Side-chain changes in a minibinder against RecR

The target is recombination protein RecR from Chlamydia trachomatis serovar D.

Target sequence: MLKYPDYISKLISFLKKLPGIGFKSAEKIAFELLEWDPSQIEAMAQALQEFSTSHATCSNCFCLKISQTSPCNFCSESRDSSSLCIVATPKDVFALEKSKIFKGHYFVLGNLLSPITGKHLSLEKLAILKQRIEACSPKEMIIALDATLEGDATALFLKQEFSYLPIKISRLALGMPVGLSFDFVDANTLARAFSGRNCF

Starting binder sequence: GAARRRLRQNLIELEVGFFNMKRHGLRAPELSEEFERLMREYRELYEAYVADGDPDNEELIREIDEKHRQADAVFQELLPIYRRQQRERRRQ

Predicted complex (target, then binder):
Amino acid sequence: MLKYPDYISKLISFLKKLPGIGFKSAEKIAFELLEWDPSQIEAMAQALQEFSTSHATCSNCFCLKISQTSPCNFCSESRDSSSLCIVATPKDVFALEKSKIFKGHYFVLGNLLSPITGKHLSLEKLAILKQRIEACSPKEMIIALDATLEGDATALFLKQEFSYLPIKISRLALGMPVGLSFDFVDANTLARAFSGRNCF
Amino acid sequence: GAARRRLRQNLIELEVGFFNMKRHGLRAPELSEEFERLMREYRELYEAYVADGDPDNEELIREIDEKHRQADAVFQELLPIYRRQQRERRRQ
Repeated sequence: MLKYPDYISKLISFLKKLPGIGFKSAEKIAFELLEWDPSQIEAMAQALQEFSTSHATCSNCFCLKISQTSPCNFCSESRDSSSLCIVATPKDVFALEKSKIFKGHYFVLGNLLSPITGKHLSLEKLAILKQRIEACSPKEMIIALDATLEGDATALFLKQEFSYLPIKISRLALGMPVGLSFDFVDANTLARAFSGRNCF
Repeated sequence: GAARRRLRQNLIELEVGFFNMKRHGLRAPELSEEFERLMREYRELYEAYVADGDPDNEELIREIDEKHRQADAVFQELLPIYRRQQRERRRQ
């Protein structure tokens, strides 16, 4: 079997690292890029370089910011500080924002609890979350984690960790099969999930 | 249905309980290693049950329940060790 040129092999090796992309898909993408105009390839390379130097997360809630120097749009005082929505990833914030009815604050956990697989909740982030709850005194914590094994375990942990506080803990009830994300849920379904959220 | 929800909840409760003991300083390396081994086997059986697709697969349910009993027994051995270690830390 002939070995691919290095520029194909390198590209495949990076593409394979992406979730949902195996060797076959990475190969297809790499050979598709051969058909692109060189100017399109250069534009993508520049976007990746700008991404590497420009991406920014909020140190208080870990949502994505517009830039490293900008204030966080999701910690804005124009948002309702009495409601705090817990999500797994920064992308989930954008997915939930399409409901257009949630006006509260977010907190992005990142890694979820999975002690068997070596993935753990960040104790540093948990301390920041606790400090934020003490500072803002939200009336409600809304757990918006997917109904995966890891999401359910993390939701239980959060319920136990914060049940001593006078805070209502509820959870979005999307009833989704394993592996679905908020990305595949339309705006009206998300609005109903917020409105019909259950005490947890 | 009901069996799947029960098996899932039992697994989650042990995982969360052990994580809490570990992050609060549990020191029982041999029992902890045994518990972690049992939980890996438990998760594998649970994933096989989900992949099988029959929520009433009595053979898989029985195997999962047996693994749960084994893991829970070790967890119950860890609890008094953990509680004693927490009392000793408060005295220091």

All structures and shifts in binding described here are computed predictions, unconfirmed by measurement.

The first variant makes the change Glu15Gln in the binder's first helix, where the glutamate rests against target Pro115. With this change, the binder's predicted affinity is preserved. Glutamine meets the same proline, which suggests that removing the charge alone achieves little. The starting design remains the running best.

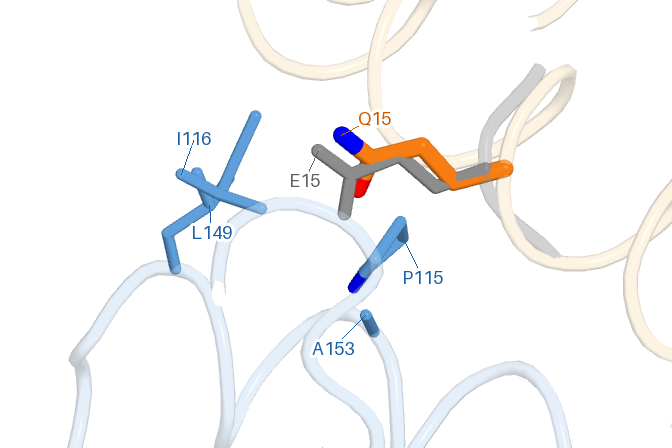
Glu15Gln, with the old side chain in gray, the new one in orange, and target Pro115, Ile116, Leu149 and Ala153 in blue. Only one of the repeated predictions is pictured each time, with dashes for its possible hydrogen bonds; the text counts only contacts that most of the models share.

Glu15Phe puts an aromatic ring in place of the same glutamate beside target Pro115. This variant is predicted to be a stronger binder of the target and becomes the running best. The ring touches Leu113, Ser114, Pro115 and Gly118 in a target loop, and binder Arg43 gains a hydrogen bond to the Pro115 backbone. A nonpolar side chain probably covers this loop better than glutamate or glutamine does.

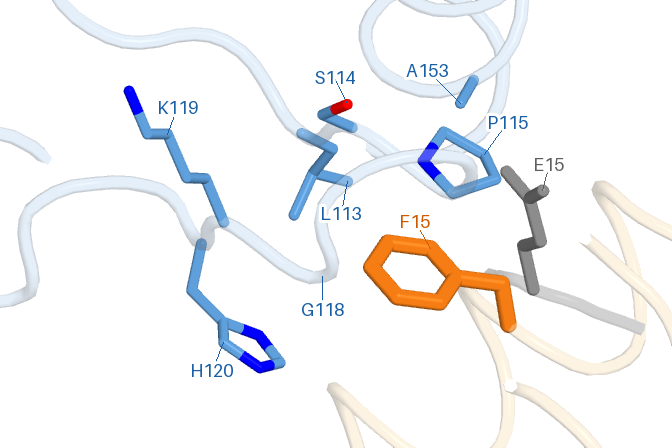
Glu15Phe beside target Leu113, Ser114, Pro115 and Gly118.

Phe15Met exchanges that ring, lying along the target loop, for a flexible nonpolar chain. The modelled interaction gains strength over the running best, and Met15 is carried forward. Methionine keeps target Ser114 and Pro115 and reaches Ala153 on a target helix, while binder Arg43 trades its hydrogen bond for a salt bridge with target Glu150. The slimmer side chain may fit more easily between loop and helix.

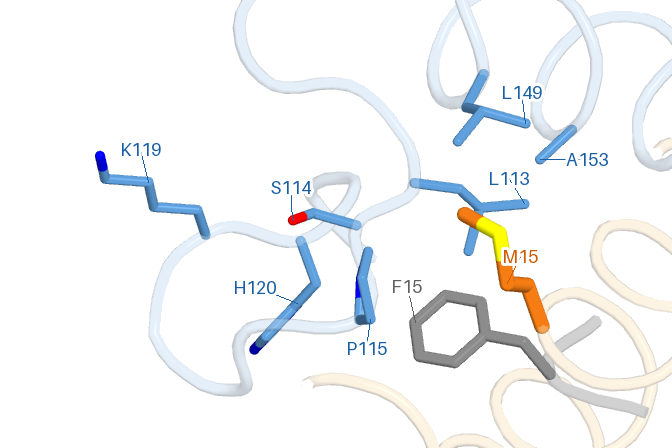
Phe15Met with target Ser114, Pro115, Leu149 and Ala153.

The next variant is Met15Phe/Arg23Phe/Arg43Phe/Glu47Val. Met15 touches target Ser114, Pro115 and Ala153, Arg23 and Arg43 pair with target Glu161 and Glu150 respectively, and Glu47 has no lasting contact. Where these changes are made, computed affinity stays about the same, and none is kept. Phe15 returns to the loop, Phe23 meets target Leu123, Leu126 and Phe157, and Phe43 meets target Pro115, Ile116 and Leu149. New packing may offset the lost salt bridges, but the individual effects cannot be separated.

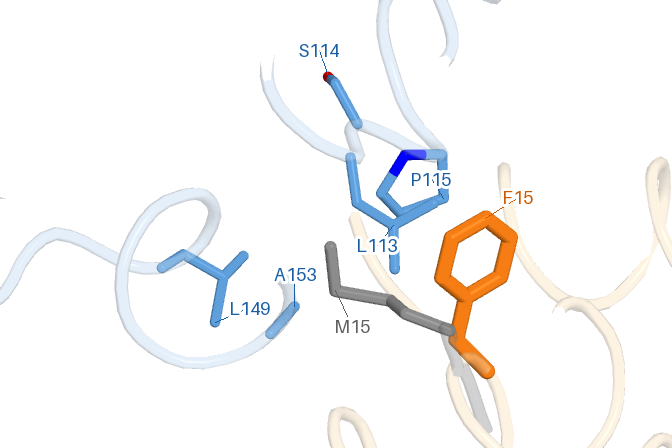
Met15Phe near target Leu113, Ser114, Pro115 and Ala153.

Lys22Tyr replaces a first-helix lysine that makes no consistent contact with the target. The variant is expected to be about as effective a binder, so Lys22 stays. Tyrosine reaches target His120 and Leu123, but binder Arg8 loses a hydrogen bond to the backbone of target Thr148. Added contact at one site need not improve the interface as a whole.

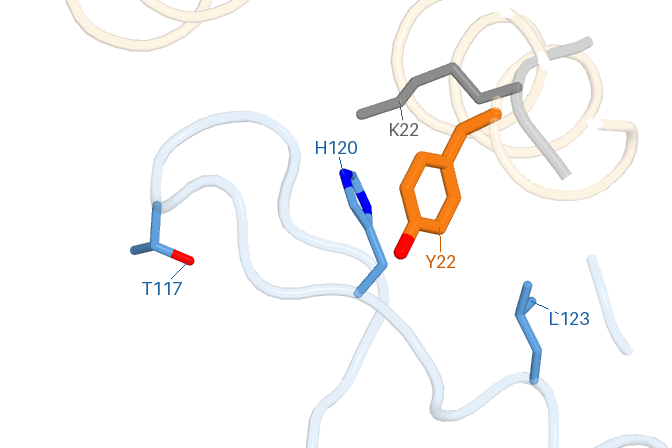
Lys22Tyr with target Thr117, His120 and Leu123.

Arg4Glu/Leu7Phe/Leu11Phe/Glu36Phe spans the binder's first and second helices. Arg4 and Leu7 have no regular partner on the target, Leu11 touches target Leu149, and Glu36 touches target Thr117. The predicted interaction gains strength over the running best, and all four changes are carried forward.

Phe11 lies against target Pro115, Leu149, Glu150 and Ala153, and Phe36 against target Pro115 and His120. Glu4 only grazes target Val178, and Phe7 finds no steady partner. Binder Arg40 also gains a hydrogen bond to the Pro115 backbone. Aromatic rings pack well against proline, so enclosing Pro115 is a plausible source of the gain, although no single change can be credited.

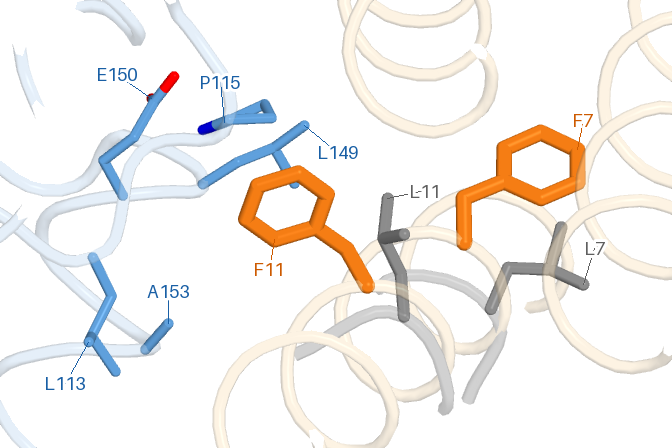
Leu11Phe and Leu7Phe, shown with target Pro115, Leu149, Glu150 and Ala153.

Arg40Tyr alters the second-helix arginine that bonds to the backbone of target Pro115 and leans on Ile116. Where this change is made, predicted affinity is preserved, and Arg40 stays. Tyrosine touches both target residues without the hydrogen bond, which suggests that the bond is dispensable when the packing remains.

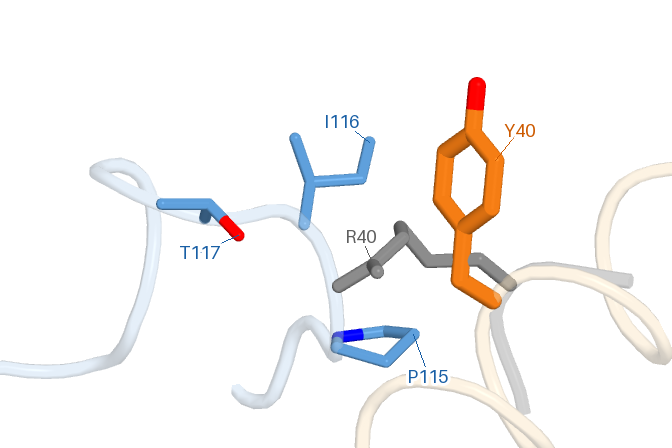
Arg40Tyr beside target Pro115, Ile116 and Thr117.

Ile12Ala shortens a first-helix side chain that touches target Asp152, Ala153 and Leu156. In the model this variant is an equally effective binder, and it is not adopted. Alanine retains only Ala153, while binder Val16 takes up contact with Leu156, perhaps compensating for the lost bulk.

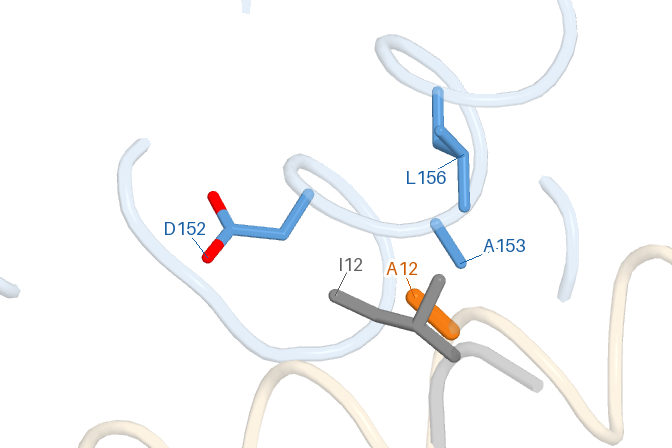
Ile12Ala facing target Asp152, Ala153 and Leu156.

Arg8Asn/Phe11Tyr/Ile12Leu/Arg40Tyr comes next. Binder Arg8 bonds to the backbone of target Ala147, lies along Leu149 and forms a salt bridge with Asp152. Phe11 and Ile12 both meet target Ala153, and Arg40 holds the Pro115 loop. The modelled interaction loses a great deal of strength against the running best, and the variant is set aside. It cannot be placed reliably on the target, so contacts offer no explanation. Arg40Tyr was tolerated alone, which points toward the other changes or their combination.

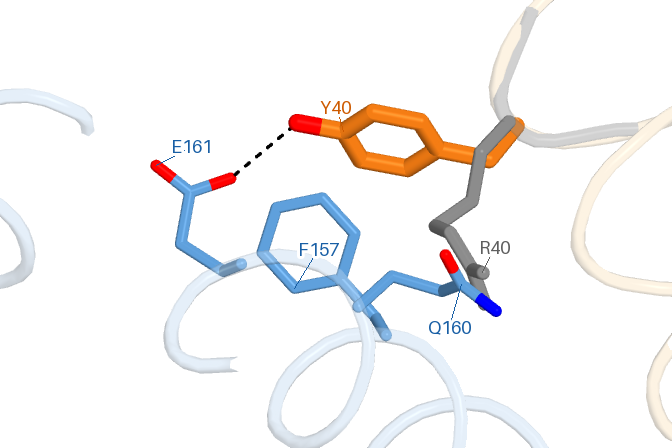
Arg40Tyr with target Phe157, Gln160 and Glu161, the old binder overlaid on the new pose.

Arg8Val changes only the arginine that engages target Ala147, Leu149 and Asp152. With valine here, predicted affinity drops, and Arg8 is retained. The binder shifts on the target, and valine touches Asp152, Ala153 and Leu156 with neither hydrogen bond nor salt bridge. Like charges also approach, with binder Glu4 near target Asp152 and binder Arg5 near target Lys159. Arginine's reach and polar tip probably help to position the helix.

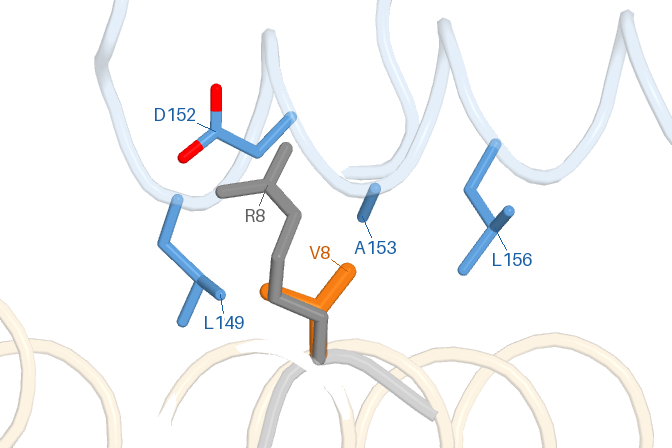
Arg8Val with target Leu149, Asp152, Ala153 and Leu156, the old binder overlaid on the new pose.

Arg8Leu/Ile12Leu/Phe19Ile/Lys22Thr runs along the first helix. Arg8 and Ile12 meet the target around Asp152, Phe19 sits among target Leu113, Leu121, Leu123, Leu126 and Phe157, and Lys22 has no stable contact. This variant is predicted to be a far weaker binder and is dropped. No dependable bound structure emerges. Losing Arg8 may contribute, as may removing the ring from a hydrophobic patch, but Phe19Ile is not tested alone.

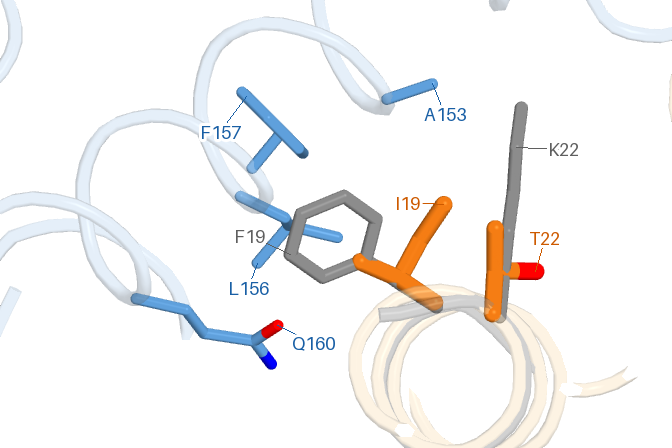
Phe19Ile and Lys22Thr with target Ala153, Leu156, Phe157 and Gln160, the old binder overlaid on the new pose.

Tyr46Ile replaces a second-helix ring that rests on target Leu149. The computed interaction keeps the strength of the running best, which retains Tyr46. Isoleucine touches the same leucine, so a smaller nonpolar surface appears sufficient here.

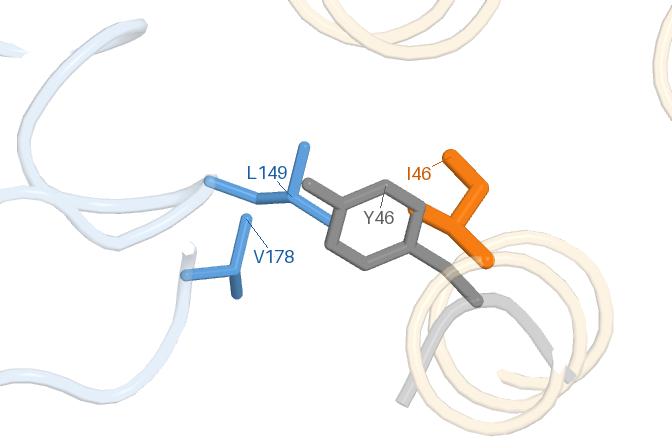
Tyr46Ile near target Leu149 and Val178.

Arg43Gln removes the charge from a second-helix residue that touches target Ile116 and forms a salt bridge with Glu150. Where this change is made, expected affinity holds steady, and Arg43 stays. Glutamine forms a hydrogen bond to Glu150, so a neutral polar partner seems able to stand in for the charged one.

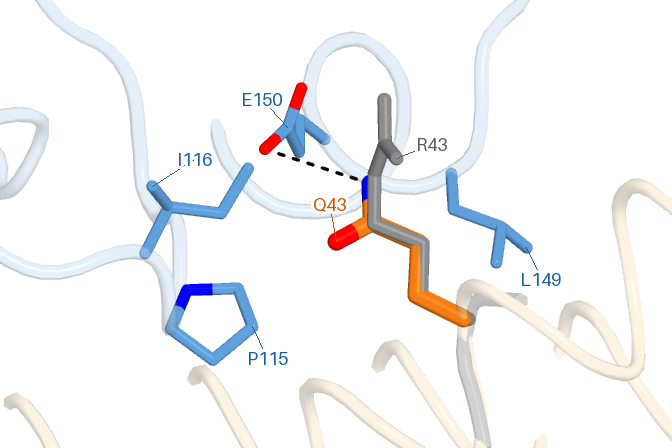
Arg43Gln with target Pro115, Ile116, Leu149 and Glu150.

Met39Leu introduces a branched side chain where the second helix meets target Pro115. The variant is predicted to bind about equally well and is not carried forward. Leucine keeps the proline contact, which apparently does not depend on methionine's sulfur or flexibility.

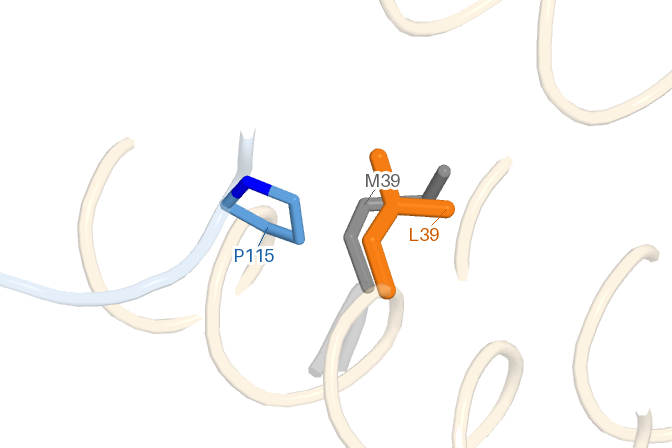
Met39Leu beside target Pro115.

Asn20Val changes a first-helix residue that only brushes target Phe157. The modelled interaction matches the running best in strength, so Asn20 remains. Valine settles against the target ring, but binder Phe11 loses target Glu150 and Ala153, and binder Phe19 loses target Leu121. The gains and losses may cancel.

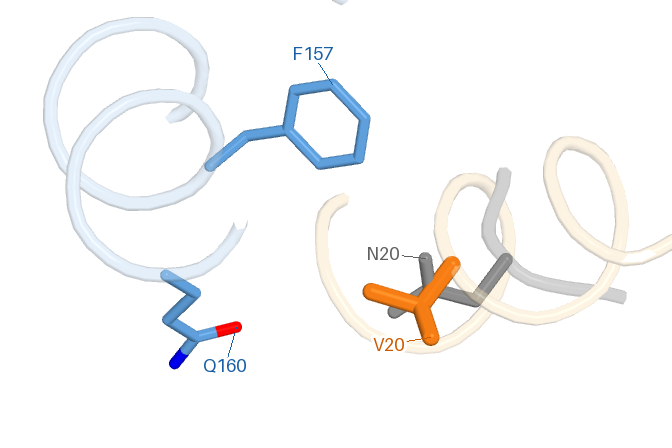
Asn20Val near target Phe157 and Gln160.

Val16Leu enlarges a first-helix residue in light contact with target Leu113, Ala153, Phe157 and Gln160. With this change, predicted affinity is preserved, and Val16 stays. Leucine packs more fully against target Leu113, Ala153 and Leu156, while binder Arg8 loses its hydrogen bond and salt bridge. Better packing may balance those losses, or the two bonds may be only part of what Arg8 provides.

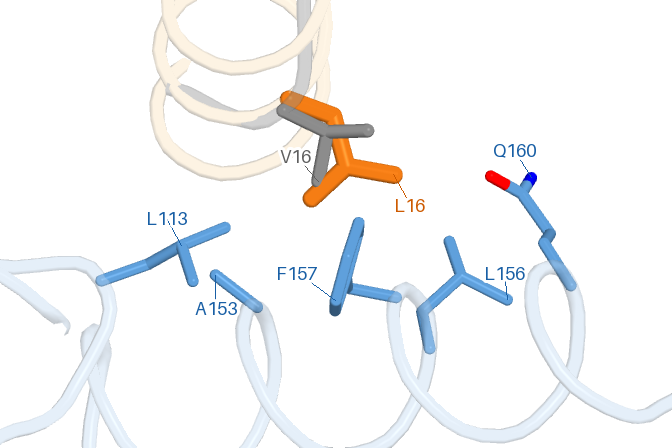
Val16Leu among target Leu113, Ala153, Leu156 and Phe157.

Met39Gln puts a polar side chain of similar length in place of the methionine on target Pro115. This variant is computed to be a comparable binder, leaving the running best unchanged. Glutamine touches the proline just as methionine and leucine do, suggesting that this position has little preference among them.

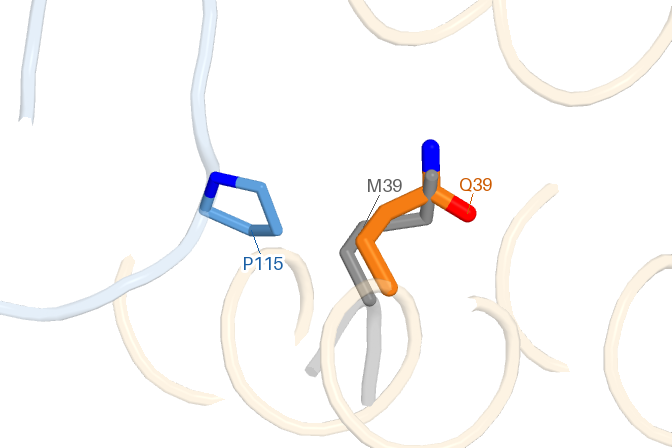
Met39Gln beside target Pro115.

Met15Leu replaces the methionine that now lies against target Ser114 and Pro115. The predicted interaction keeps the strength of the running best, and Met15 is retained. Leucine touches target Leu113 and Pro115, consistent with a site that suits a medium-sized nonpolar side chain.

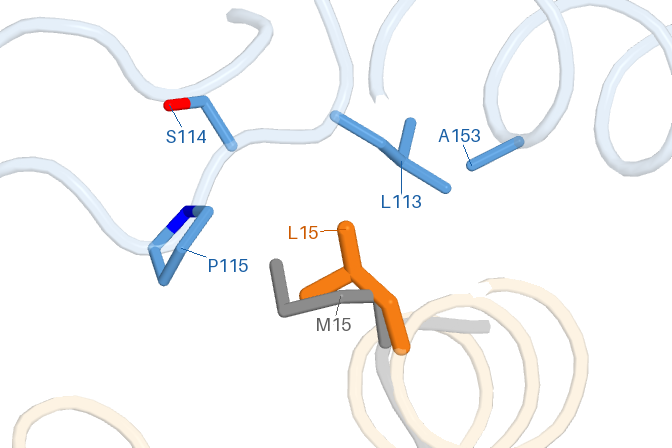
Met15Leu with target Leu113, Ser114, Pro115 and Ala153.

The best design overall carries Arg4Glu/Leu7Phe/Leu11Phe/Glu15Met/Glu36Phe. It is predicted to bind far better than the starting design, and its interface is modelled with confidence.

Final binder sequence: GAAERRFRQNFIELMVGFFNMKRHGLRAPELSEEFFRLMREYRELYEAYVADGDPDNEELIREIDEKHRQADAVFQELLPIYRRQQRERRRQ

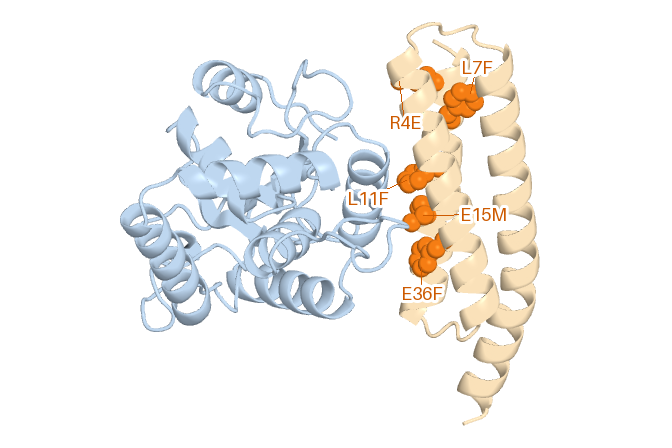
The final complex, with the target in pale blue, the binder in pale orange and the side chains that differ from the start as orange spheres.

The predictions favor a binder that surrounds target Pro115 with nonpolar side chains and extends that packing to Leu149 and Ala153. The clearest evidence is at binder position 15, where phenylalanine improves on glutamate, methionine improves on phenylalanine, and leucine matches methionine. Binder Phe11 and Phe36 flank the same proline, although their benefit is seen only as part of a group of changes. The predictions also favor keeping binder Arg8 opposite target Asp152 and, less certainly, the ring of Phe19 among the target's leucines and Phe157.

Binder Arg23 and Arg43 supply salt bridges to target Glu161 and Glu150, but both can be replaced in at least one combination without predicted loss. Binder positions 12, 16, 20, 22, 39, 40 and 46 accept the single changes tried and gain nothing clear from them. The changes to avoid are those that put a shorter, uncharged side chain at position 8, especially alongside changes to the first helix's packing residues at 11, 12 and 19.